Designing a minibinder for a ProQ/FINO family protein

How does a small protein grip a surface where arginines and lysines sit among aromatic rings? Charged groups prefer water or an opposite charge, while rings prefer to be covered, and a binder has to deal with both. The target here is a ProQ/FINO family protein from an unclassified Ensifer. All structures and outcomes below are computed predictions, untested by experiment.

Target sequence: MRDRPSPTRAFKGSSGQVLAREKDVSRGAAINELLTRRIAVLPANVGDPIQPFALGLWKEIRCLLKPELSVSTLRKATGCYVYSRGYQLAMAQPGSVRYDINGLPVETVSDNDRLSAQIIHARLRTGSTRKTP

Starting binder, 70 residues with three helices: RRRRRRRRRRSDDDDDDDDDDDEESTIMSMLFAFMRLLKSNGMSDGELDDVFDKLLTDPSEVIKLIKSIL

This is the structural model for those sequences.
């Protein structure tokens, strides 16, 4: 029985993944459609994990933008994905990790970022019924 | 659940319009209004990328933006 891969303690937190819903997949697809190639960090199917982006990943994604498309279009699609309930919940998980463009873990989400994501997720979670409990 | 969505049950592509979109749309509108303002003030494409990278990876910056508008 092994619940500890080689980079043991660094990966223990990755078990807190949040799984993509249809909206999350659709938002990831909207990003990939703007790129010269698909990137593995985005969920391709319902049930795939939502993987928080590594720091600085935006510039790597930006470099893949199709040359005939505007950067503003990519920013909108990428922001829409990141500031969704599912993504912020994934950031907010205890032990959450950030992933590179190939979908490989690179570091844990800092405590400050995790707590901030909790605040944003709480606002998003209550959006259907007003911001009460 | 919110039963307000009786007409939204027409198809799967309308299925998730009941609670996430209102607040997600609000946050996105504020974020891109802020980005448009920076661009109209003459920020270069590289500077906008740096700002956007922070807004994307640092939720505390977006919380500050939300608080300044709300």
């Amino acid at each position: 029985m092994r619940d500890r891969p080689s980079p043991t303690r660094a990966f223990k937190g990755s078990s807190g993944q949040v799984l993509a819903r249809e909206k999350d997949v659709s938002r990831g697809a909207a990003i990939n459609e703007l790129l010269t190639r698909r990137i593995a960090v985005l969920p391709a199917n319902v049930g795939d994990p939502i993987q928080p982006f590594a720091l600085g990943l935006w510039k790597e994604i930006r470099c893949l933008l199709k040359p005939e498309l505007s950067v503003s279009t990519l920013r909108k699609a990428t922001g829409c994905y990141v500031y969704s309930r599912g993504y912020q919940l994934a950031m907010a998980q205890p032990g959450s990790v950030r992933y590179d463009i190939n979908g490989l873990p690179v570091e844990t989400v800092s405590d400050n970022d995790r707590l901030s994501a909790q605040i944003i997720h709480a606002r998003l979670r209550t959006g259907s019924t007003r911001k009460t409990p | 659940r919110r039963r307000r969505r009786r007409r939204r049950r027409r198809s799967d592509d309308d299925d998730d319009d009941d609670d996430d979109d209102d607040e997600e749309s609000t946050i996105m509108s504020m974020l891109f209004a802020f980005m448009r303002l920076l661009k109209s003030n003459g920020m270069s494409d590289g500077e906008l990328d740096d700002v956007f990278d922070k807004l994307l990876t640092d939720p505390s910056e977006v919380i500050k933006l939300i608080k300044s508008i709300l």

Each variant is built on the baseline, the best design so far. Residues belong to the binder unless marked as the target's.

The first variant is D16A/D58K. Both are loop residues: D16 has no steady partner, and D58 sits near target D113. The result is a better predicted binder and becomes the baseline. K58 forms a salt bridge with target D113 and touches target L55, while A16 only grazes the target. Turning repulsion into attraction is a plausible reason, though the changes were not tried separately.

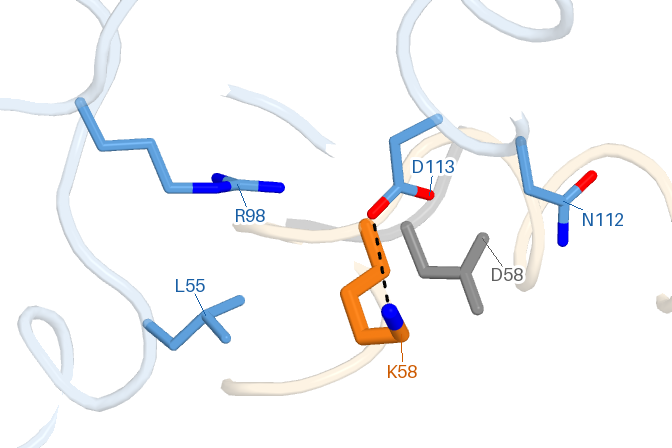
D58K beside target L55, R98 and D113, with the old side chain gray, the new one orange and target residues blue. In every panel, a dashed line is a polar contact in that particular model; the text goes by what most predictions agree on, which may be fewer bonds.

In M35Q/L48F/D49E/S60N, M35 rests against target R75, which L48 grazes. D49 pairs with target R62 and R75, and S60 hydrogen-bonds to target D113. Predicted binding is much weaker. Q35 withdraws from target R75 as F48 moves in, E49 keeps the salt bridges, and N60 still forms hydrogen bonds. These contacts do not explain the loss.

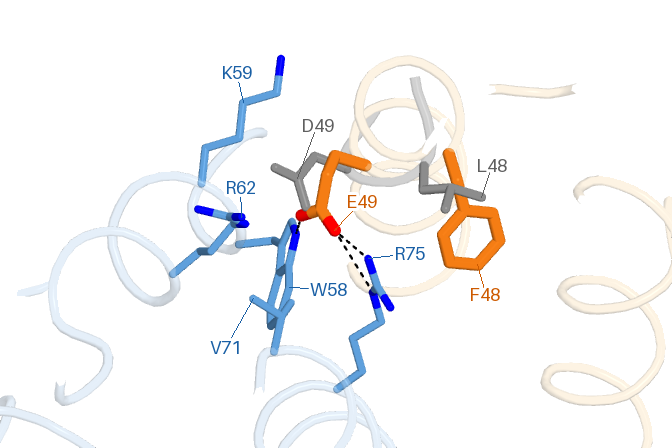
D49E and L48F near target W58, R62 and R75.

M28L/D49T/D50E/P59I spans all three helices. M28 covers target G79, C80 and Y83, D49 and D50 make salt bridges, and P59 nestles among target M91, D113, S116 and A117. This is a far poorer predicted binder, with no reliable placement on the target. Losing the rigid proline at the start of helix 3 may contribute, but no change is isolated.

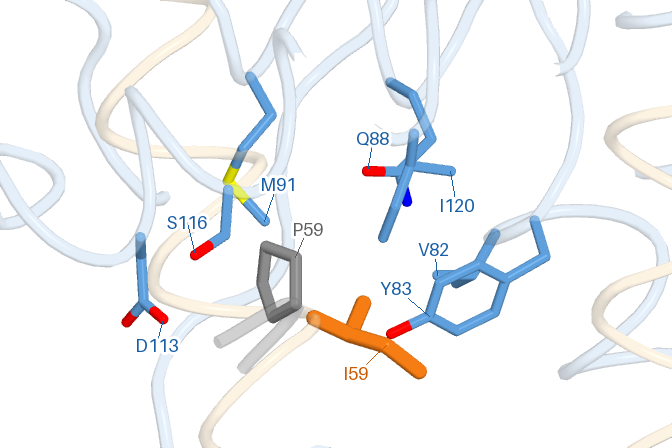
P59I laid onto the baseline's pose, near target M91, D113 and S116.

Next comes D49F/F52L/S60R. On helix 2, D49 and F52 both contact target W58 and R75, while S60 meets target N112 and D113. The combination is expected to hurt badly, and no dependable complex emerges. Phenylalanine cannot make aspartate's hydrogen bond, and leucine offers less surface than the ring it replaces, so either could be involved.

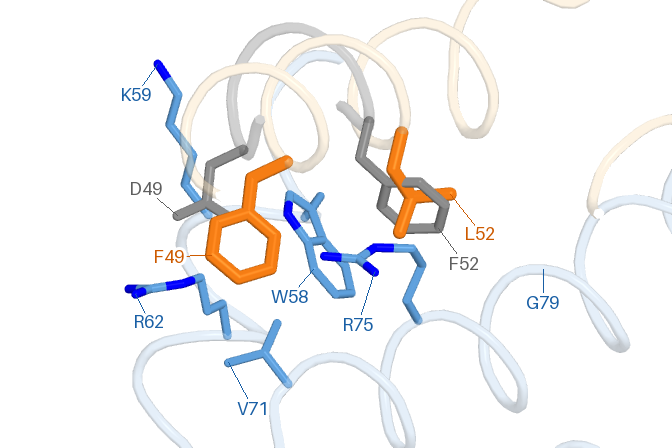
D49F and F52L with target W58, R62 and R75.

In R3L/F32E/L56Y, R3 has no steady contact, F32 lies against target R75 and K76, and L56 fills a pocket of target F53, W58, T78 and V82. Predicted binding is weaker. E32 only brushes target K76, while Y56 leaves target F53, reaches other neighbors and hydrogen-bonds to the backbone of target R75. Lost cover at 32 or an awkward fit at 56 may outweigh the new contacts.

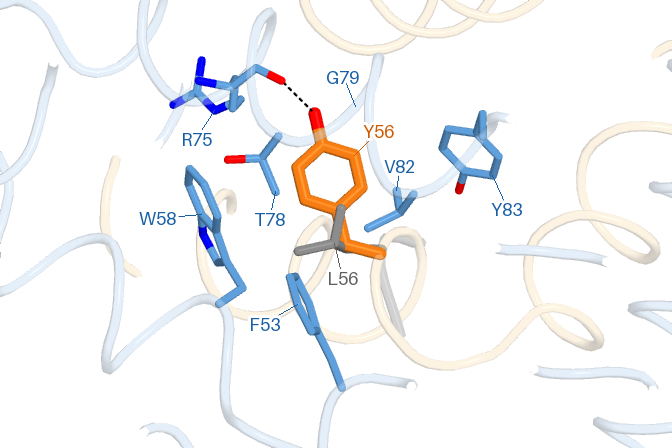
L56Y among target F53, W58, R75, T78 and V82.

R4K/D17E/D21E/D49H alters the unengaged R4 and three salt-bridging acids: D17 pairs with target R85, D21 with target K23 and R27, and D49 with target R62 and R75. Predicted binding is about the same, so the baseline stays. Those bridges vanish, but H49 still touches and hydrogen-bonds to target W58. That interaction may matter more than the negative charge.

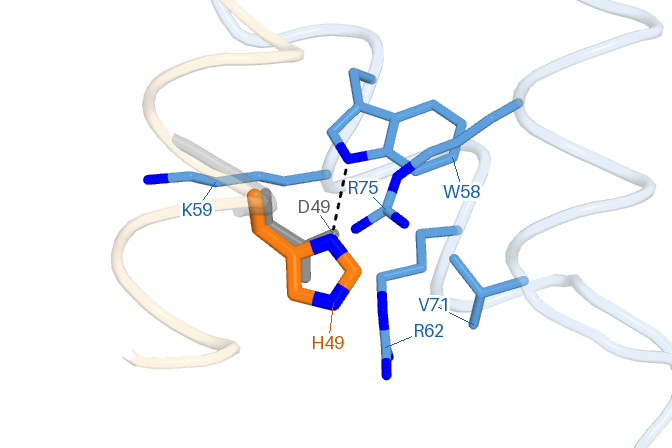
D49H beside target W58, R62 and R75.

I27V/D49K changes the same aspartate along with I27, which leans on target Y83 and L124. The pair is expected to hurt greatly. V27 loses target L124, and K49 loses target W58 while placing its positive charge beside target R62. Repulsion and lost packing are both likely costs.

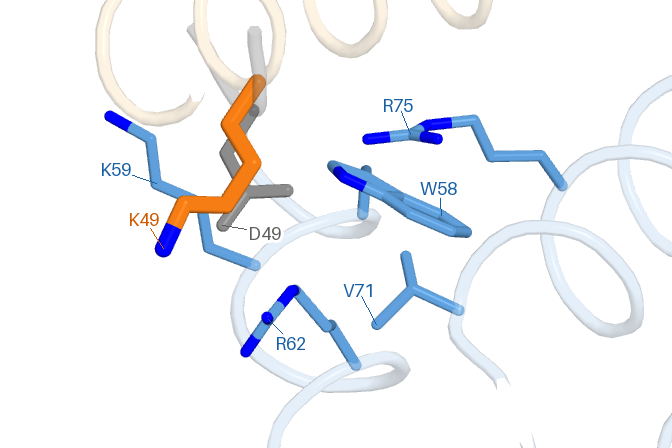
D49K near target W58, K59 and R62.

R3K/R4L/S60N replaces two tail arginines without steady partners and the serine bonded to target D113. Predicted binding is stronger, and this becomes the baseline. The tail positions stay free and N60 makes only glancing contact. Elsewhere, D53 gains a hydrogen bond to the backbone of target W58, and I66 meets target R123. The changed residues' own contacts do not explain the gain, but S60N now seems an unlikely sole cause of the earlier loss.

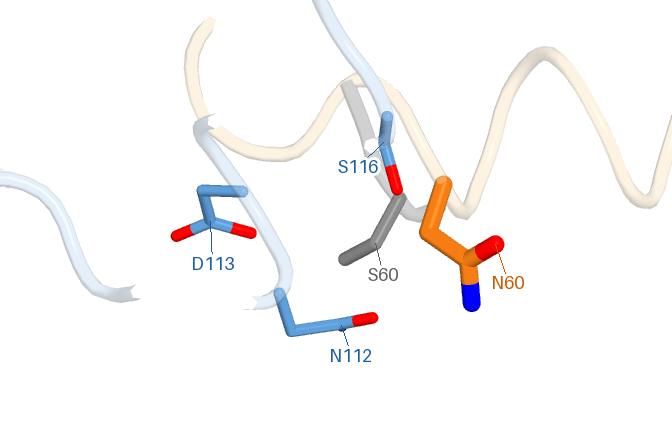
S60N beside target N112, D113 and S116.

In M28Y/L55P/L56R, M28 covers target G79 and C80, the backbone of binder L55 hydrogen-bonds to target Y83, and L56 occupies its pocket. The variant is a much poorer predicted binder. The binder shifts, R56 leaves the pocket and the bond to target Y83 disappears. A charge at a greasy site and a proline within helix 2 could each be disruptive.

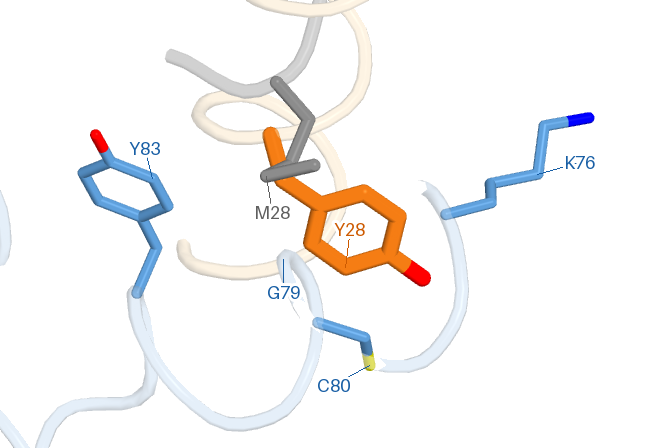
M28Y near target G79, C80 and Y83.

A16L/D19Q/F52V/I66W changes two unengaged positions, plus F52 against target W58 and R75, and I66 against target R123. Predicted binding falls sharply. V52 and W66 keep those neighbors, but E23 loses its salt bridge to target R123, and L56 loses target V82. Valine may underfill its site, or the bulky tryptophan may displace E23.

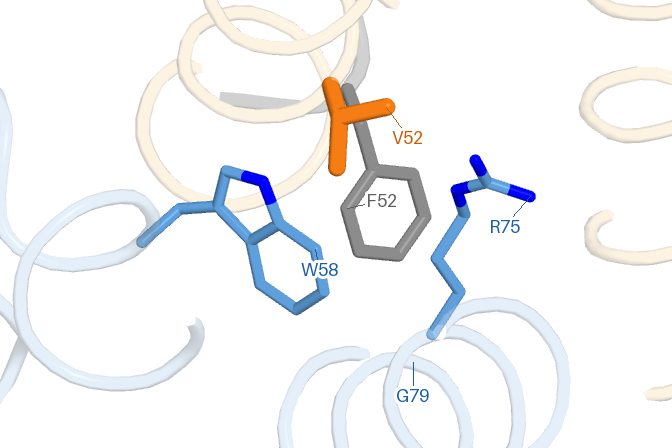
F52V with target W58, R75 and G79.

E23K/E24N/D49A/D53H replaces four acids. E23, E24 and D49 pair with target R123, R27 and R62, respectively, and D53 hydrogen-bonds to the backbone of target G56, L57 and W58. This is expected to hurt severely, and the binder cannot be placed with confidence. Stripping so many polar anchors from a basic surface is the probable cause.

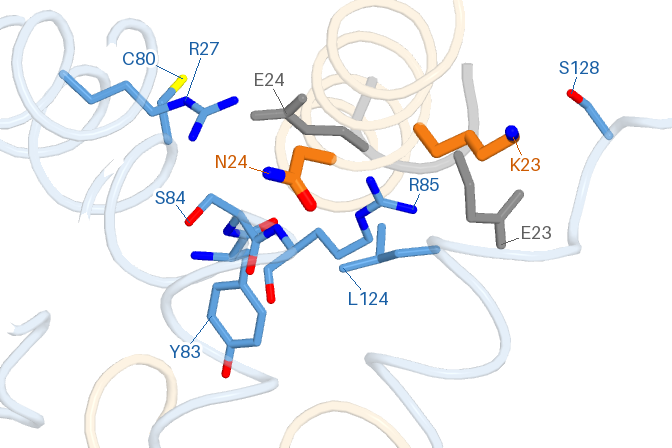
E24N and E23K near target R27, Y83 and L124.

In D18E/E24M/F52W/N60S, D18 is free, E24 pairs with target R27, F52 lies against target W58 and R75, and N60 skims the surface. The result is a better predicted binder and the new baseline. M24 lies against target R27, C80 and Y83. W52 adds contact with target G79 and a hydrogen bond to target T78, and the restored S60 bonds to target D113 again. Fuller packing and added hydrogen bonds may share the credit.

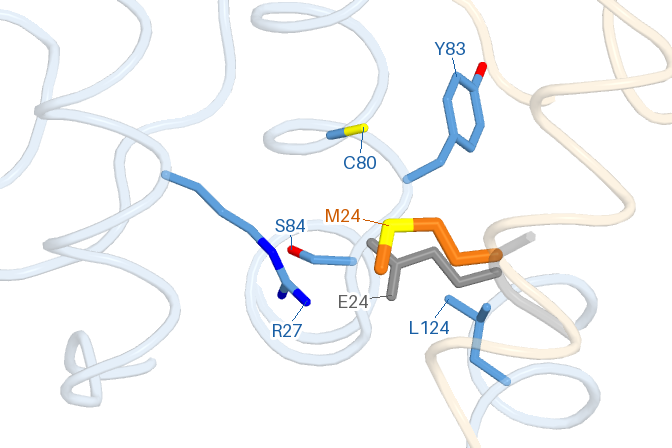
E24M beside target R27, C80 and Y83.

D12A/D19S/D50T/L56R alters two free aspartates, the D50 bridge to target K59, and the pocket leucine. Predicted binding is far weaker. R56 makes only faint contact with the pocket, T50 cannot keep the bridge, and W52 loses its bond to target T78. Both variants containing R56 fare badly, suggesting that this pocket resists a long, charged side chain.

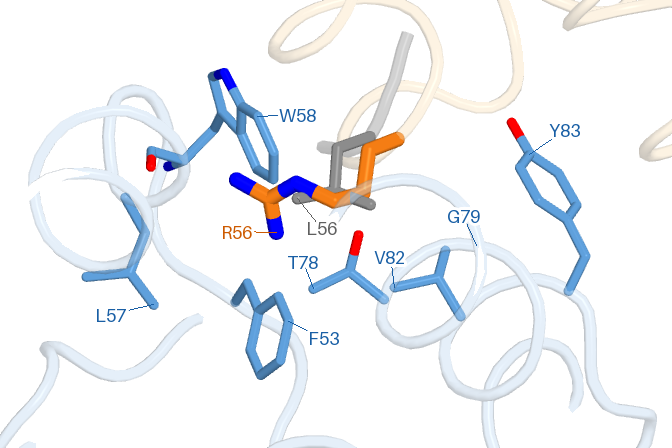
L56R among target F53, W58, T78 and V82.

In D19G/D49T/D53V/P59I, D19 is free, D49 and D53 hold the region around target W58, and P59 sits against target M91 and its neighbors. This is a much poorer predicted binder, with no trustworthy bound arrangement. Valine cannot make the side-chain hydrogen bonds of D53, although D49T and P59I also appeared together in an earlier loss and remain suspects.

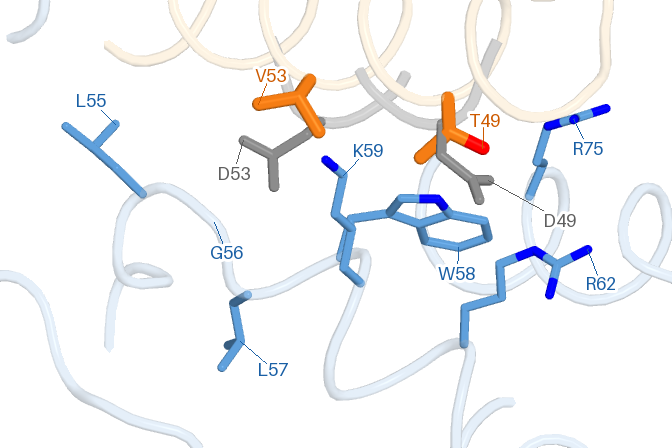
D53V and D49T laid onto the baseline's pose, near target G56, L57, W58 and R62.

R10M/L56F/P59D/S60V changes the unengaged R10, the pocket leucine and two residues touching target D113. The set is expected to hurt a great deal. The binder shifts, and although F56 stays in the pocket, D59 loses target M91, S116 and A117, and V60 loses the serine's hydrogen bonds. An acid beside target D113 may help unseat helix 3.

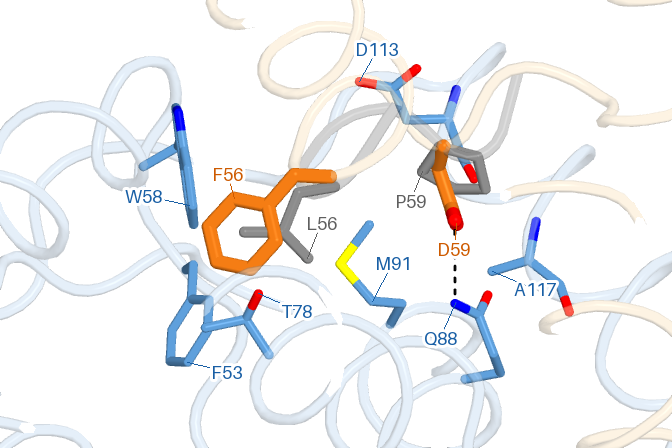
L56F and P59D with target F53, W58, M91 and D113.

In D15E/D20E/I63V, D15 has no steady partner, D20 touches target L124, and I63 meets target S116, I119 and I120. Predicted binding is essentially unchanged, and the baseline stays. V63 keeps the same neighbors, while E20 gains salt bridges to target R21 and R27. Such bridges may add little where water competes for the charges.

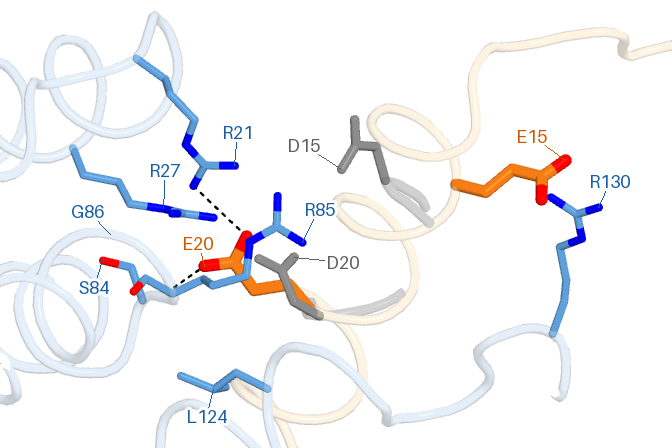
D20E and D15E near target R21, R27 and R85.

The best design overall comes from the D18E/E24M/F52W/N60S variant. It differs from the start by R3K/R4L/D16A/D18E/E24M/F52W/D58K, has a confidently modelled interface and is a far better predicted binder.

Final sequence: RRKLRRRRRRSDDDDADEDDDDEMSTIMSMLFAFMRLLKSNGMSDGELDDVWDKLLTKPSEVIKLIKSIL

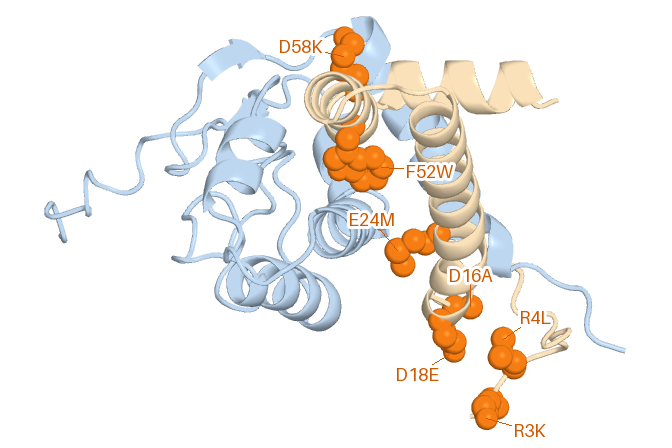
The final complex, with the target pale blue, the binder pale orange and side chains that differ from the start as orange spheres.

Because the changes came in groups, the lessons for single positions are inferences. The predictions favor an interface centered on helix 2 around target W58: a hydrogen-bonding residue such as aspartate or histidine at 49, a large aromatic at 52, aspartate at 53 for the target's backbone, and leucine in the pocket at 56. Near target D113 they favor lysine at 58, proline at 59 and a small polar residue at 60. On helix 1 they favor nonpolar side chains at 24, 27, 28 and 32, covering the target from R75 to Y83.

The predictions disfavor lysine at 49, arginine at 56, smaller side chains at 52 and acids beside target D113. Even on this basic surface, salt bridges at the edge appear to count for less than a snug core with well-placed hydrogen bonds.